# Reading a nanobody's interface with a colicin E3-like ribonuclease domain

The target was a colicin E3-like ribonuclease domain-containing protein from Mycobacteriales, possibly a single domain of it: MTYTPLPRDSPFLAGLERVSRNGGPHRFRDDDYIYEYDPTHGGELEIYNRQGYHRGVANVMTGEVIKPAVKGRRIDV

The starting binder was a nanobody, numbered sequentially along its chain rather than by an antibody scheme: QVQLVESGGGLVQAGGSLRLSCAVSGRTSSILFMGWFRQAPGKEREFVAGISSNGKLTYVADSAKGRFTISRDNAKNSVYLQMDSLKPEDTALYYCAARVQDNDLGFNTEGEYDYWGQGTQVTVSS

Backbone model:
Amino acid sequence: MTYTPLPRDSPFLAGLERVSRNGGPHRFRDDDYIYEYDPTHGGELEIYNRQGYHRGVANVMTGEVIKPAVKGRRIDV
Amino acid sequence: QVQLVESGGGLVQAGGSLRLSCAVSGRTSSILFMGWFRQAPGKEREFVAGISSNGKLTYVADSAKGRFTISRDNAKNSVYLQMDSLKPEDTALYYCAARVQDNDLGFNTEGEYDYWGQGTQVTVSS
């Protein structure tokens, strides 16, 4: 498994609001979704709706959706 | 209700480009995701590309990746499919579809979409 640090130059992340948190994964948001950076699979964004339910995985640089939702996967919002 | 009307289809030579448009009307604020599908004669309808309501999340089928770009203009309530480097195998009836369900973002089956346009024909000659 490869650890990939949060990219400094992602055009996609630049358009998102960074969420300040005490610990946990890097988190971003827009009006519709919450995005958490996952450094383990070459660097991916986990996408959640505003209620914290998982909706998919996107490329961190482009926002292209690359994997489907994992049922039951959640975050605290 | 949501109504979808496609336009921009036509005849084009291989290697050429077309831009499809989907005009969206009705309860547009309920739409969470928009998609383009296509159906060639004798084949099942297949997903081409999709875009989230805010325009930031996109999903492009492998057969179209690198050649087709989906975008939207919320001021015009329109979704576009820019098709470049067209091939004869891209010949199909192209449909716009809208999803109001809060489902899997990357899910591409026609069963996940709630509203459909009537289609616009794209024909690519060799």

The site combined a largely hydrophobic patch (target Phe12, Tyr33, Tyr35, Ile47 and Val65) with acidic Asp30 and Asp32 and basic Arg55. From the binder's CDR2, Leu57 lay against the patch, Asn54 hydrogen-bonded to the aspartates, and Thr58 paired with the backbone of target Gly63 and Val65. From CDR3, Leu105 covered part of the patch and Asp102 formed a salt bridge with target Arg55.

All structures and binding effects described here were computed, not measured. Each mutant was made from the running best and compared with it.

## CDR3 and its surroundings

F107W, in CDR3, was predicted to be tolerated, leaving affinity about level. Phe107 had no steady contact, whereas the larger tryptophan reached target Val65 and Ala69. The pose shifted, and binder Lys56 traded target Phe12 and Gly15 for Asp30 and Asp32. Gains and losses may have cancelled, and the starting design remained the running best.

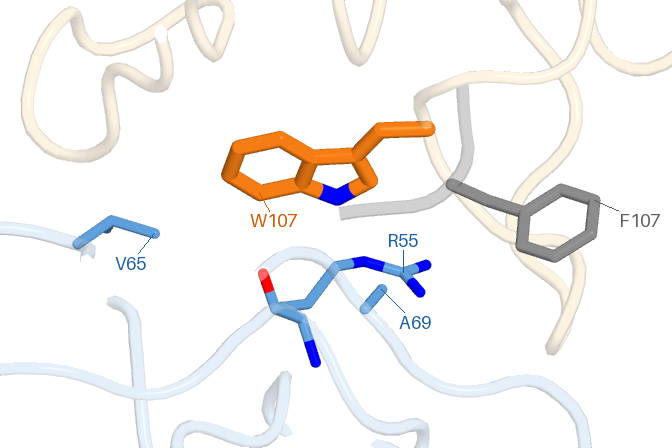
F107W near target Arg55, Val65 and Ala69, with the old binder laid onto the new pose (old side chain gray, new one orange, target residues blue). Each close-up shows one of several predicted models, with close polar atoms joined by dashes; the text follows the consensus of the predictions, so the two can differ.

R99F/T109P brought a large predicted loss. Neither CDR3 residue had touched the target steadily, yet the mutant could not be placed reliably. Lost contacts did not explain this, although either change might have distorted the loop.

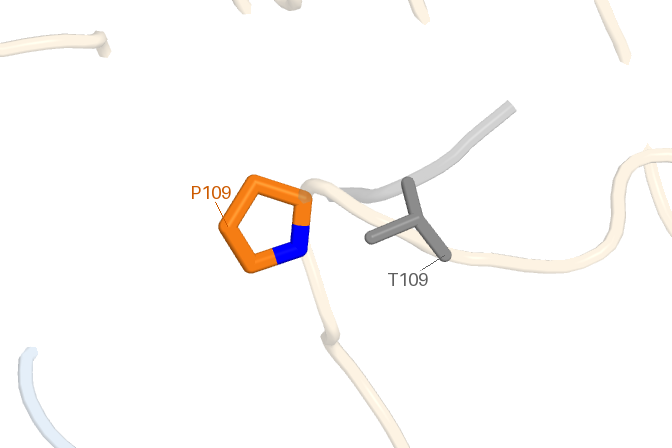
T109P laid onto the earlier pose, with no target residue close enough to draw.

## The hydrophobic patch and its polar rim

Predicted affinity was lower with N54K/L57T in CDR2, and the binding pose became uncertain. Asn54 had hydrogen-bonded to target Asp30 and Asp32, while Leu57 had nestled among target Phe12, Tyr33, Tyr35, Ile47 and Gly63. Lysine could suit an acidic rim, but the shorter, polar threonine probably covered the patch poorly. Their effects could not be separated.

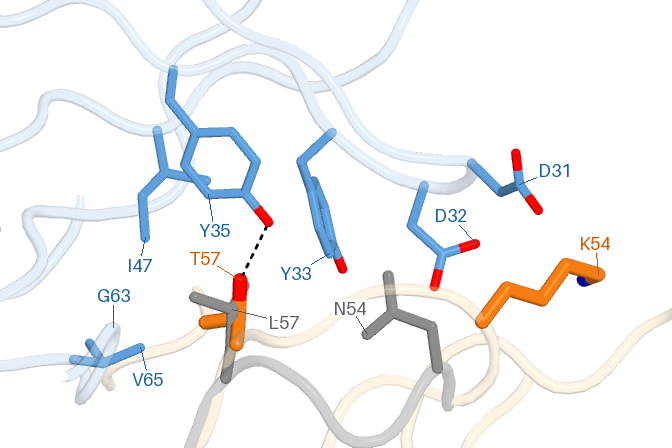
N54K/L57T beside target Asp31, Asp32, Tyr33, Tyr35, Ile47, Gly63 and Val65.

S53P/L105N was predicted to diminish binding sharply and gave no dependable pose. Ser53 in CDR2 had only grazed target Asp32, but Leu105 had rested against target Tyr33, Ile47, Arg55 and Val65. An amide would suit that greasy surface badly, though proline may also have strained CDR2.

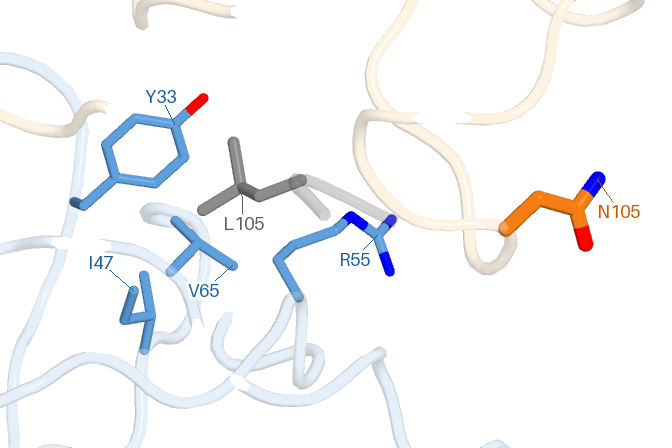
L105N laid onto the earlier pose, near target Tyr33, Ile47, Arg55 and Val65.

D102L alone was predicted to be very damaging. Asp102 had supplied a hydrogen bond to target Asn49 and the salt bridge to Arg55. Leucine's side chain can make neither, which plausibly explained why the mutant found no clear placement.

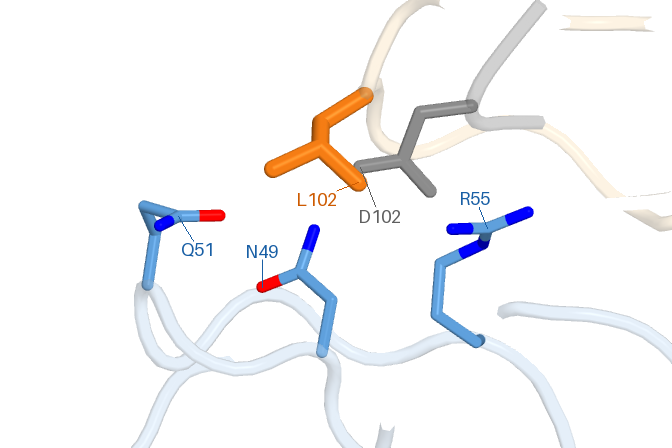
D102L beside target Asn49, Gln51 and Arg55.

With N54H/L57N, predicted affinity decreased steeply and the pose was unresolved. Histidine may have fitted the target's aspartates less well than Asn54, while asparagine replaced the hydrophobic contacts of Leu57 with a polar group. Either could have contributed.

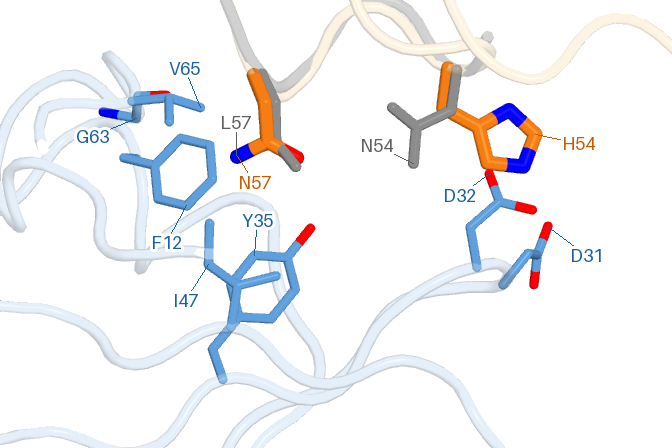
N54H/L57N laid onto the earlier pose, near target Phe12, Asp31, Asp32, Tyr35, Ile47, Gly63 and Val65.

The single change L57D produced a large predicted loss, with no trustworthy pose. Aspartate resembles leucine in size, but burying its charge among the target's aromatic rings and Ile47 would be costly.

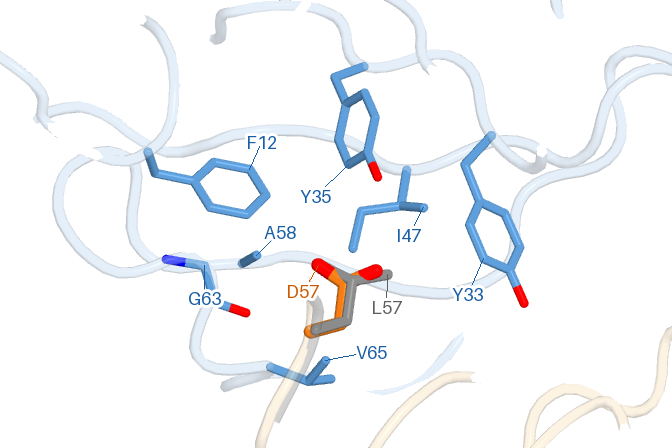
L57D laid onto the earlier pose, near target Phe12, Tyr33, Tyr35, Ile47, Ala58, Gly63 and Val65.

For L57W, predicted affinity was far lower, and the mutant again lacked a convincing placement. Hydrophobicity was apparently not enough: the broad indole probably exceeded the space that leucine had filled.

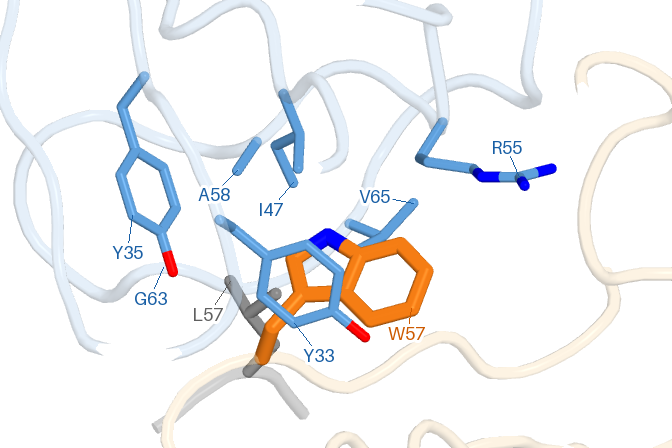
L57W among target Tyr33, Tyr35, Ile47, Arg55, Ala58, Gly63 and Val65.

K56R/T109D was predicted to boost binding greatly and became the running best. In CDR2, Lys56 had touched target Phe12 and hydrogen-bonded to the Gly15 backbone. Arginine kept both, added contact with target Leu16 and formed a salt bridge with Asp30, its broad guanidinium group seemingly suiting this mixed surface. Binder position 109 made no steady contact before or after, so arginine offered the visible explanation, although its effect was not isolated.

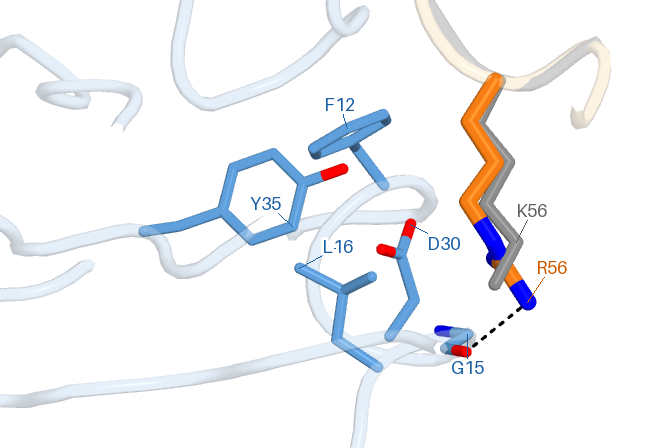
K56R with target Phe12, Gly15, Leu16, Asp30 and Tyr35.

## Around target Arg55 and Val65

D102G/G106S, both in CDR3, gave a large predicted loss. Glycine surrendered the bonds of Asp102 to target Asn49 and Arg55, and Ser106 lacked even the glancing contacts of Gly106. Binder Asp104 also left target Pro68 and Ala69. Together with D102L, this suggested that the carboxylate mattered.

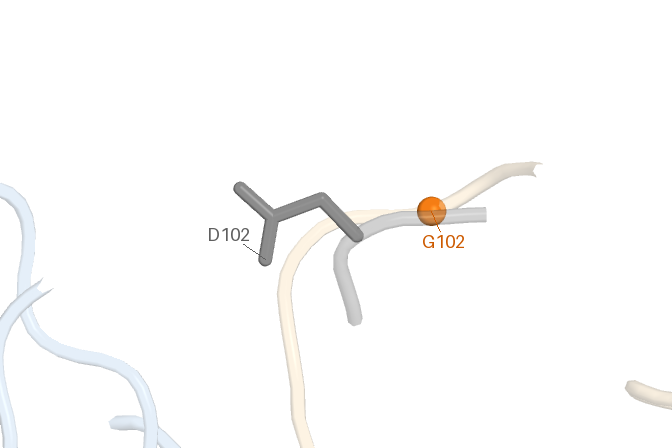
D102G, with the old binder laid onto the new pose and no target residue close enough to draw.

On this running best, F107W was predicted to diminish binding severely. Tryptophan reached target Val65 where phenylalanine had no steady partner, but binder Asp104 lost target Pro68 and Ala69, and Leu105 lost Tyr33. The added bulk seemed to unsettle its CDR3 neighbours.

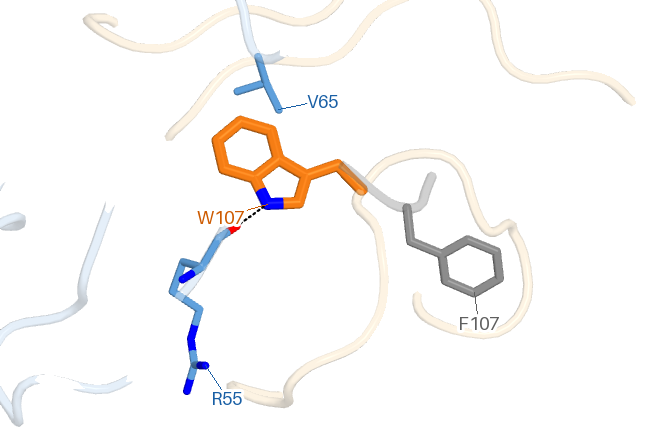
F107W near target Arg55 and Val65.

## CDR2 and the neighbouring loops

Predicted affinity decreased sharply with R56K/T58R. In a shifted pose, Lys56 formed salt bridges with target Asp30 and Asp32 but abandoned Phe12, Gly15 and Leu16. Arg58 only brushed target Val65, losing the backbone pairing of Thr58, and binder Leu57 slipped off Phe12, Tyr35 and Gly63. Binder Arg99 also approached the like-charged target Arg55. An extra salt bridge apparently could not offset these costs.

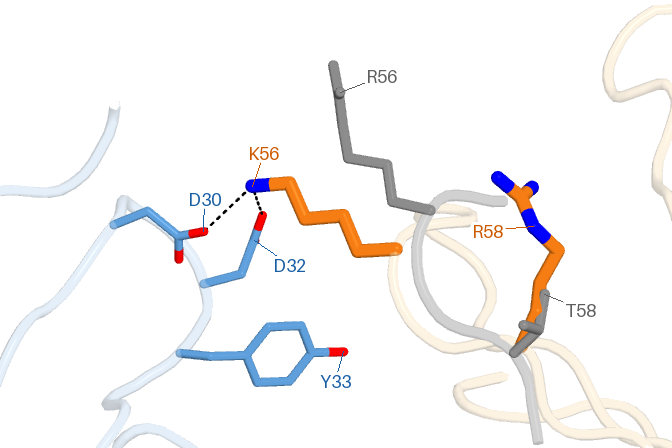
R56K/T58R with target Asp30, Asp32 and Tyr33, the old binder laid onto the new pose.

S53G/R99I yielded a predicted gain and was carried forward as the running best. Gly53 gave up a faint contact with target Asp32, and Ile99, unlike Arg99, lightly touched target Arg55. The pose shifted: Leu32 in CDR1 met target Asp32 and hydrogen-bonded through its backbone to Tyr33, while binder Asn54 and Asp102 lost some hydrogen bonds. Removing a positive charge near target Arg55 may have helped, as may glycine's flexibility, but neither was tested alone.

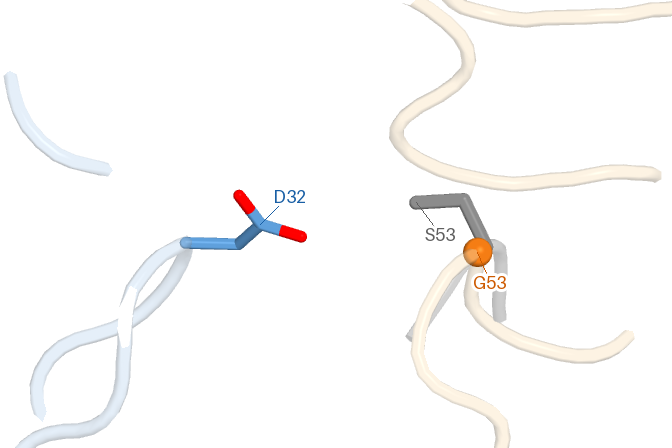
S53G beside target Asp32.

L57N by itself was predicted to be highly damaging. Asparagine hydrogen-bonded to target Tyr35 and the Gly63 backbone, but leucine's hydrophobic contacts vanished, and binder Arg56 lost target Leu16. The new bonds were probably poor payment for uncovering the patch.

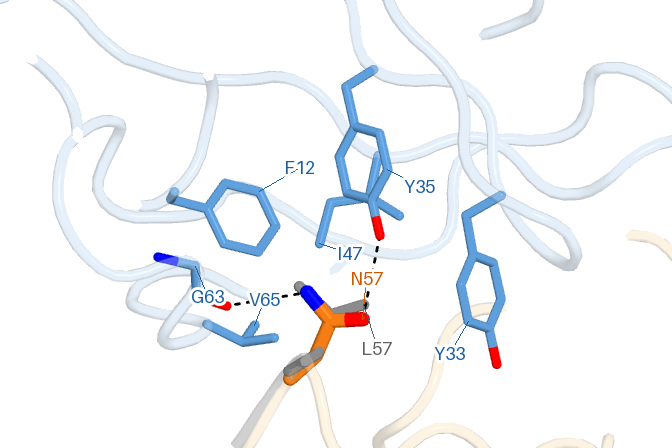
L57N among target Phe12, Tyr33, Tyr35, Ile47, Gly63 and Val65.

Predicted affinity was much lower for L32Q/S52L. Gln32 lost the hold of Leu32 on target Asp32 and Tyr33. In CDR2, Leu52 pressed against target Tyr33 and Arg55, where serine had only skimmed Tyr33. The pose moved, pulling binder Arg56 from target Phe12 and Gly15, and Asn54 from Asp30. Crowding by leucine was one possible cause, the CDR1 change another.

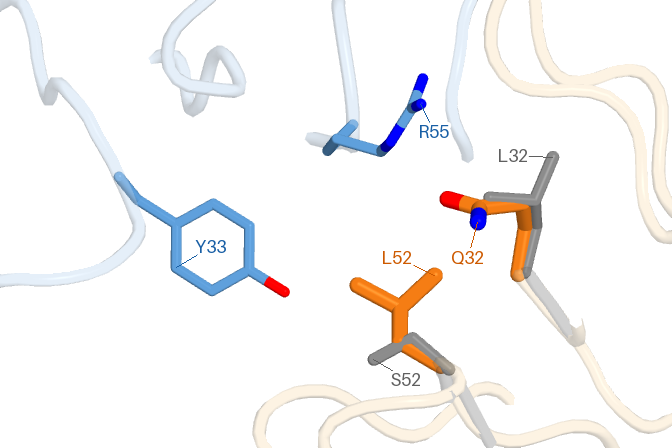
L32Q/S52L near target Tyr33 and Arg55, with the old binder laid onto the new pose.

R56S/G106S led to a large predicted loss. Ser56 made only faint contacts, lacking arginine's reach to target Leu16 and its charge for Asp30. Ser106 improved on glycine's glancing contacts by touching target Pro68 and bonding to the Ala69 backbone, but binder Phe107 lost target Ile47. Losing arginine was a plausible cause, though not the only one.

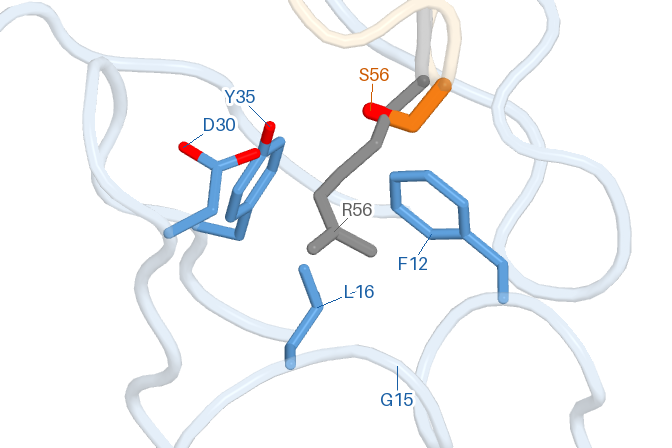
R56S near target Phe12, Gly15, Leu16, Asp30 and Tyr35.

With S52N, predicted affinity decreased. Serine had grazed target Tyr33, and asparagine also brushed Asp30, Asp32 and Tyr35 without gripping them. Binder Leu32 and Asn54 lost their hydrogen bonds to target Tyr33 and Asp30, respectively, and binder Arg56 switched backbone partners. As with leucine, a larger residue here seemed to disturb its neighbours.

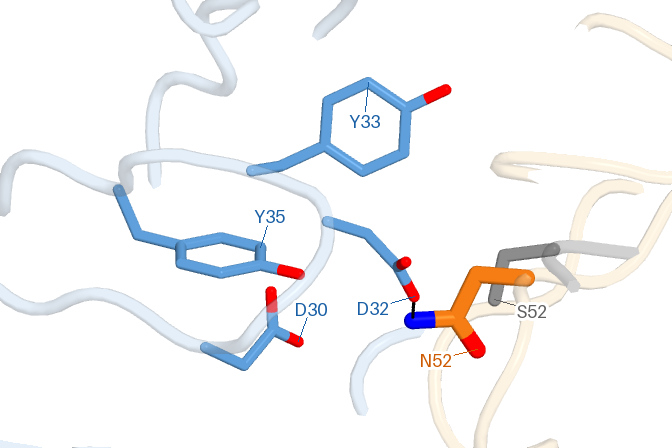
S52N beside target Asp30, Asp32, Tyr33 and Tyr35.

## CDR3 over the hydrophobic patch

Made on the design carrying S53G/R99I, F107W was predicted to be advantageous and became the running best. Here Phe107 already lay against target Tyr33, Ile47, Arg55 and Val65, where Leu105 had originally sat. Tryptophan kept those partners and probably covered them more fully, despite losing a backbone pairing with Arg55 and some nearby CDR3 contacts. Binder Asp102 also settled against target Arg55. The same change had earlier been neutral or harmful in the predictions, suggesting that its value depended on where the loop placed it.

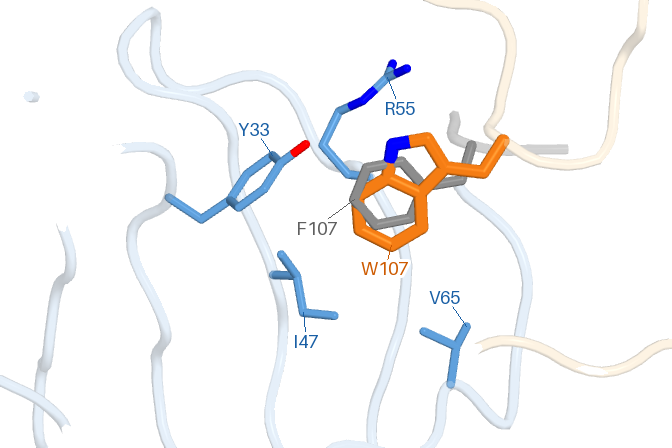
F107W against target Tyr33, Ile47, Arg55 and Val65.

## What the target wants from a binder

The overall best design carried S53G/K56R/R99I/F107W/T109D, with a confidently modelled interface and far higher predicted affinity than the start: QVQLVESGGGLVQAGGSLRLSCAVSGRTSSILFMGWFRQAPGKEREFVAGISGNGRLTYVADSAKGRFTISRDNAKNSVYLQMDSLKPEDTALYYCAAIVQDNDLGWNDEGEYDYWGQGTQVTVSS

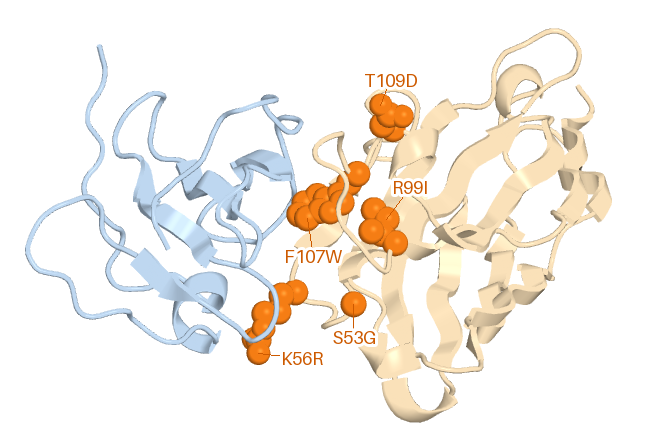
The whole final complex, with the target pale blue, the binder pale orange and side chains that differ from the start as orange spheres.

The predictions favored covering the target's hydrophobic patch with well-fitted side chains. Binder position 57 was best left as leucine, since polar, charged and bulkier replacements all fared worse. Position 107 favored tryptophan, but only once it faced target Tyr33, Ile47, Arg55 and Val65.

Around the patch, the predictions favored complementary charge: binder Arg56 spanning target Phe12, Gly15, Leu16 and Asp30, and binder Asp102 meeting target Arg55, which binder Glu112 also engaged in the final model. Support came from binder Asn54 bonding to target Asp30, Tyr59 resting on Val65, and backbone hydrogen bonds from binder Leu32 and Thr58.

They argued against enlarging binder Ser52, removing the acid at position 102, and trading hydrophobic cover for extra polar bonds. More tentatively, because these came in paired changes, they disfavored prolines at binder positions 53 and 109 and positive charge near target Arg55.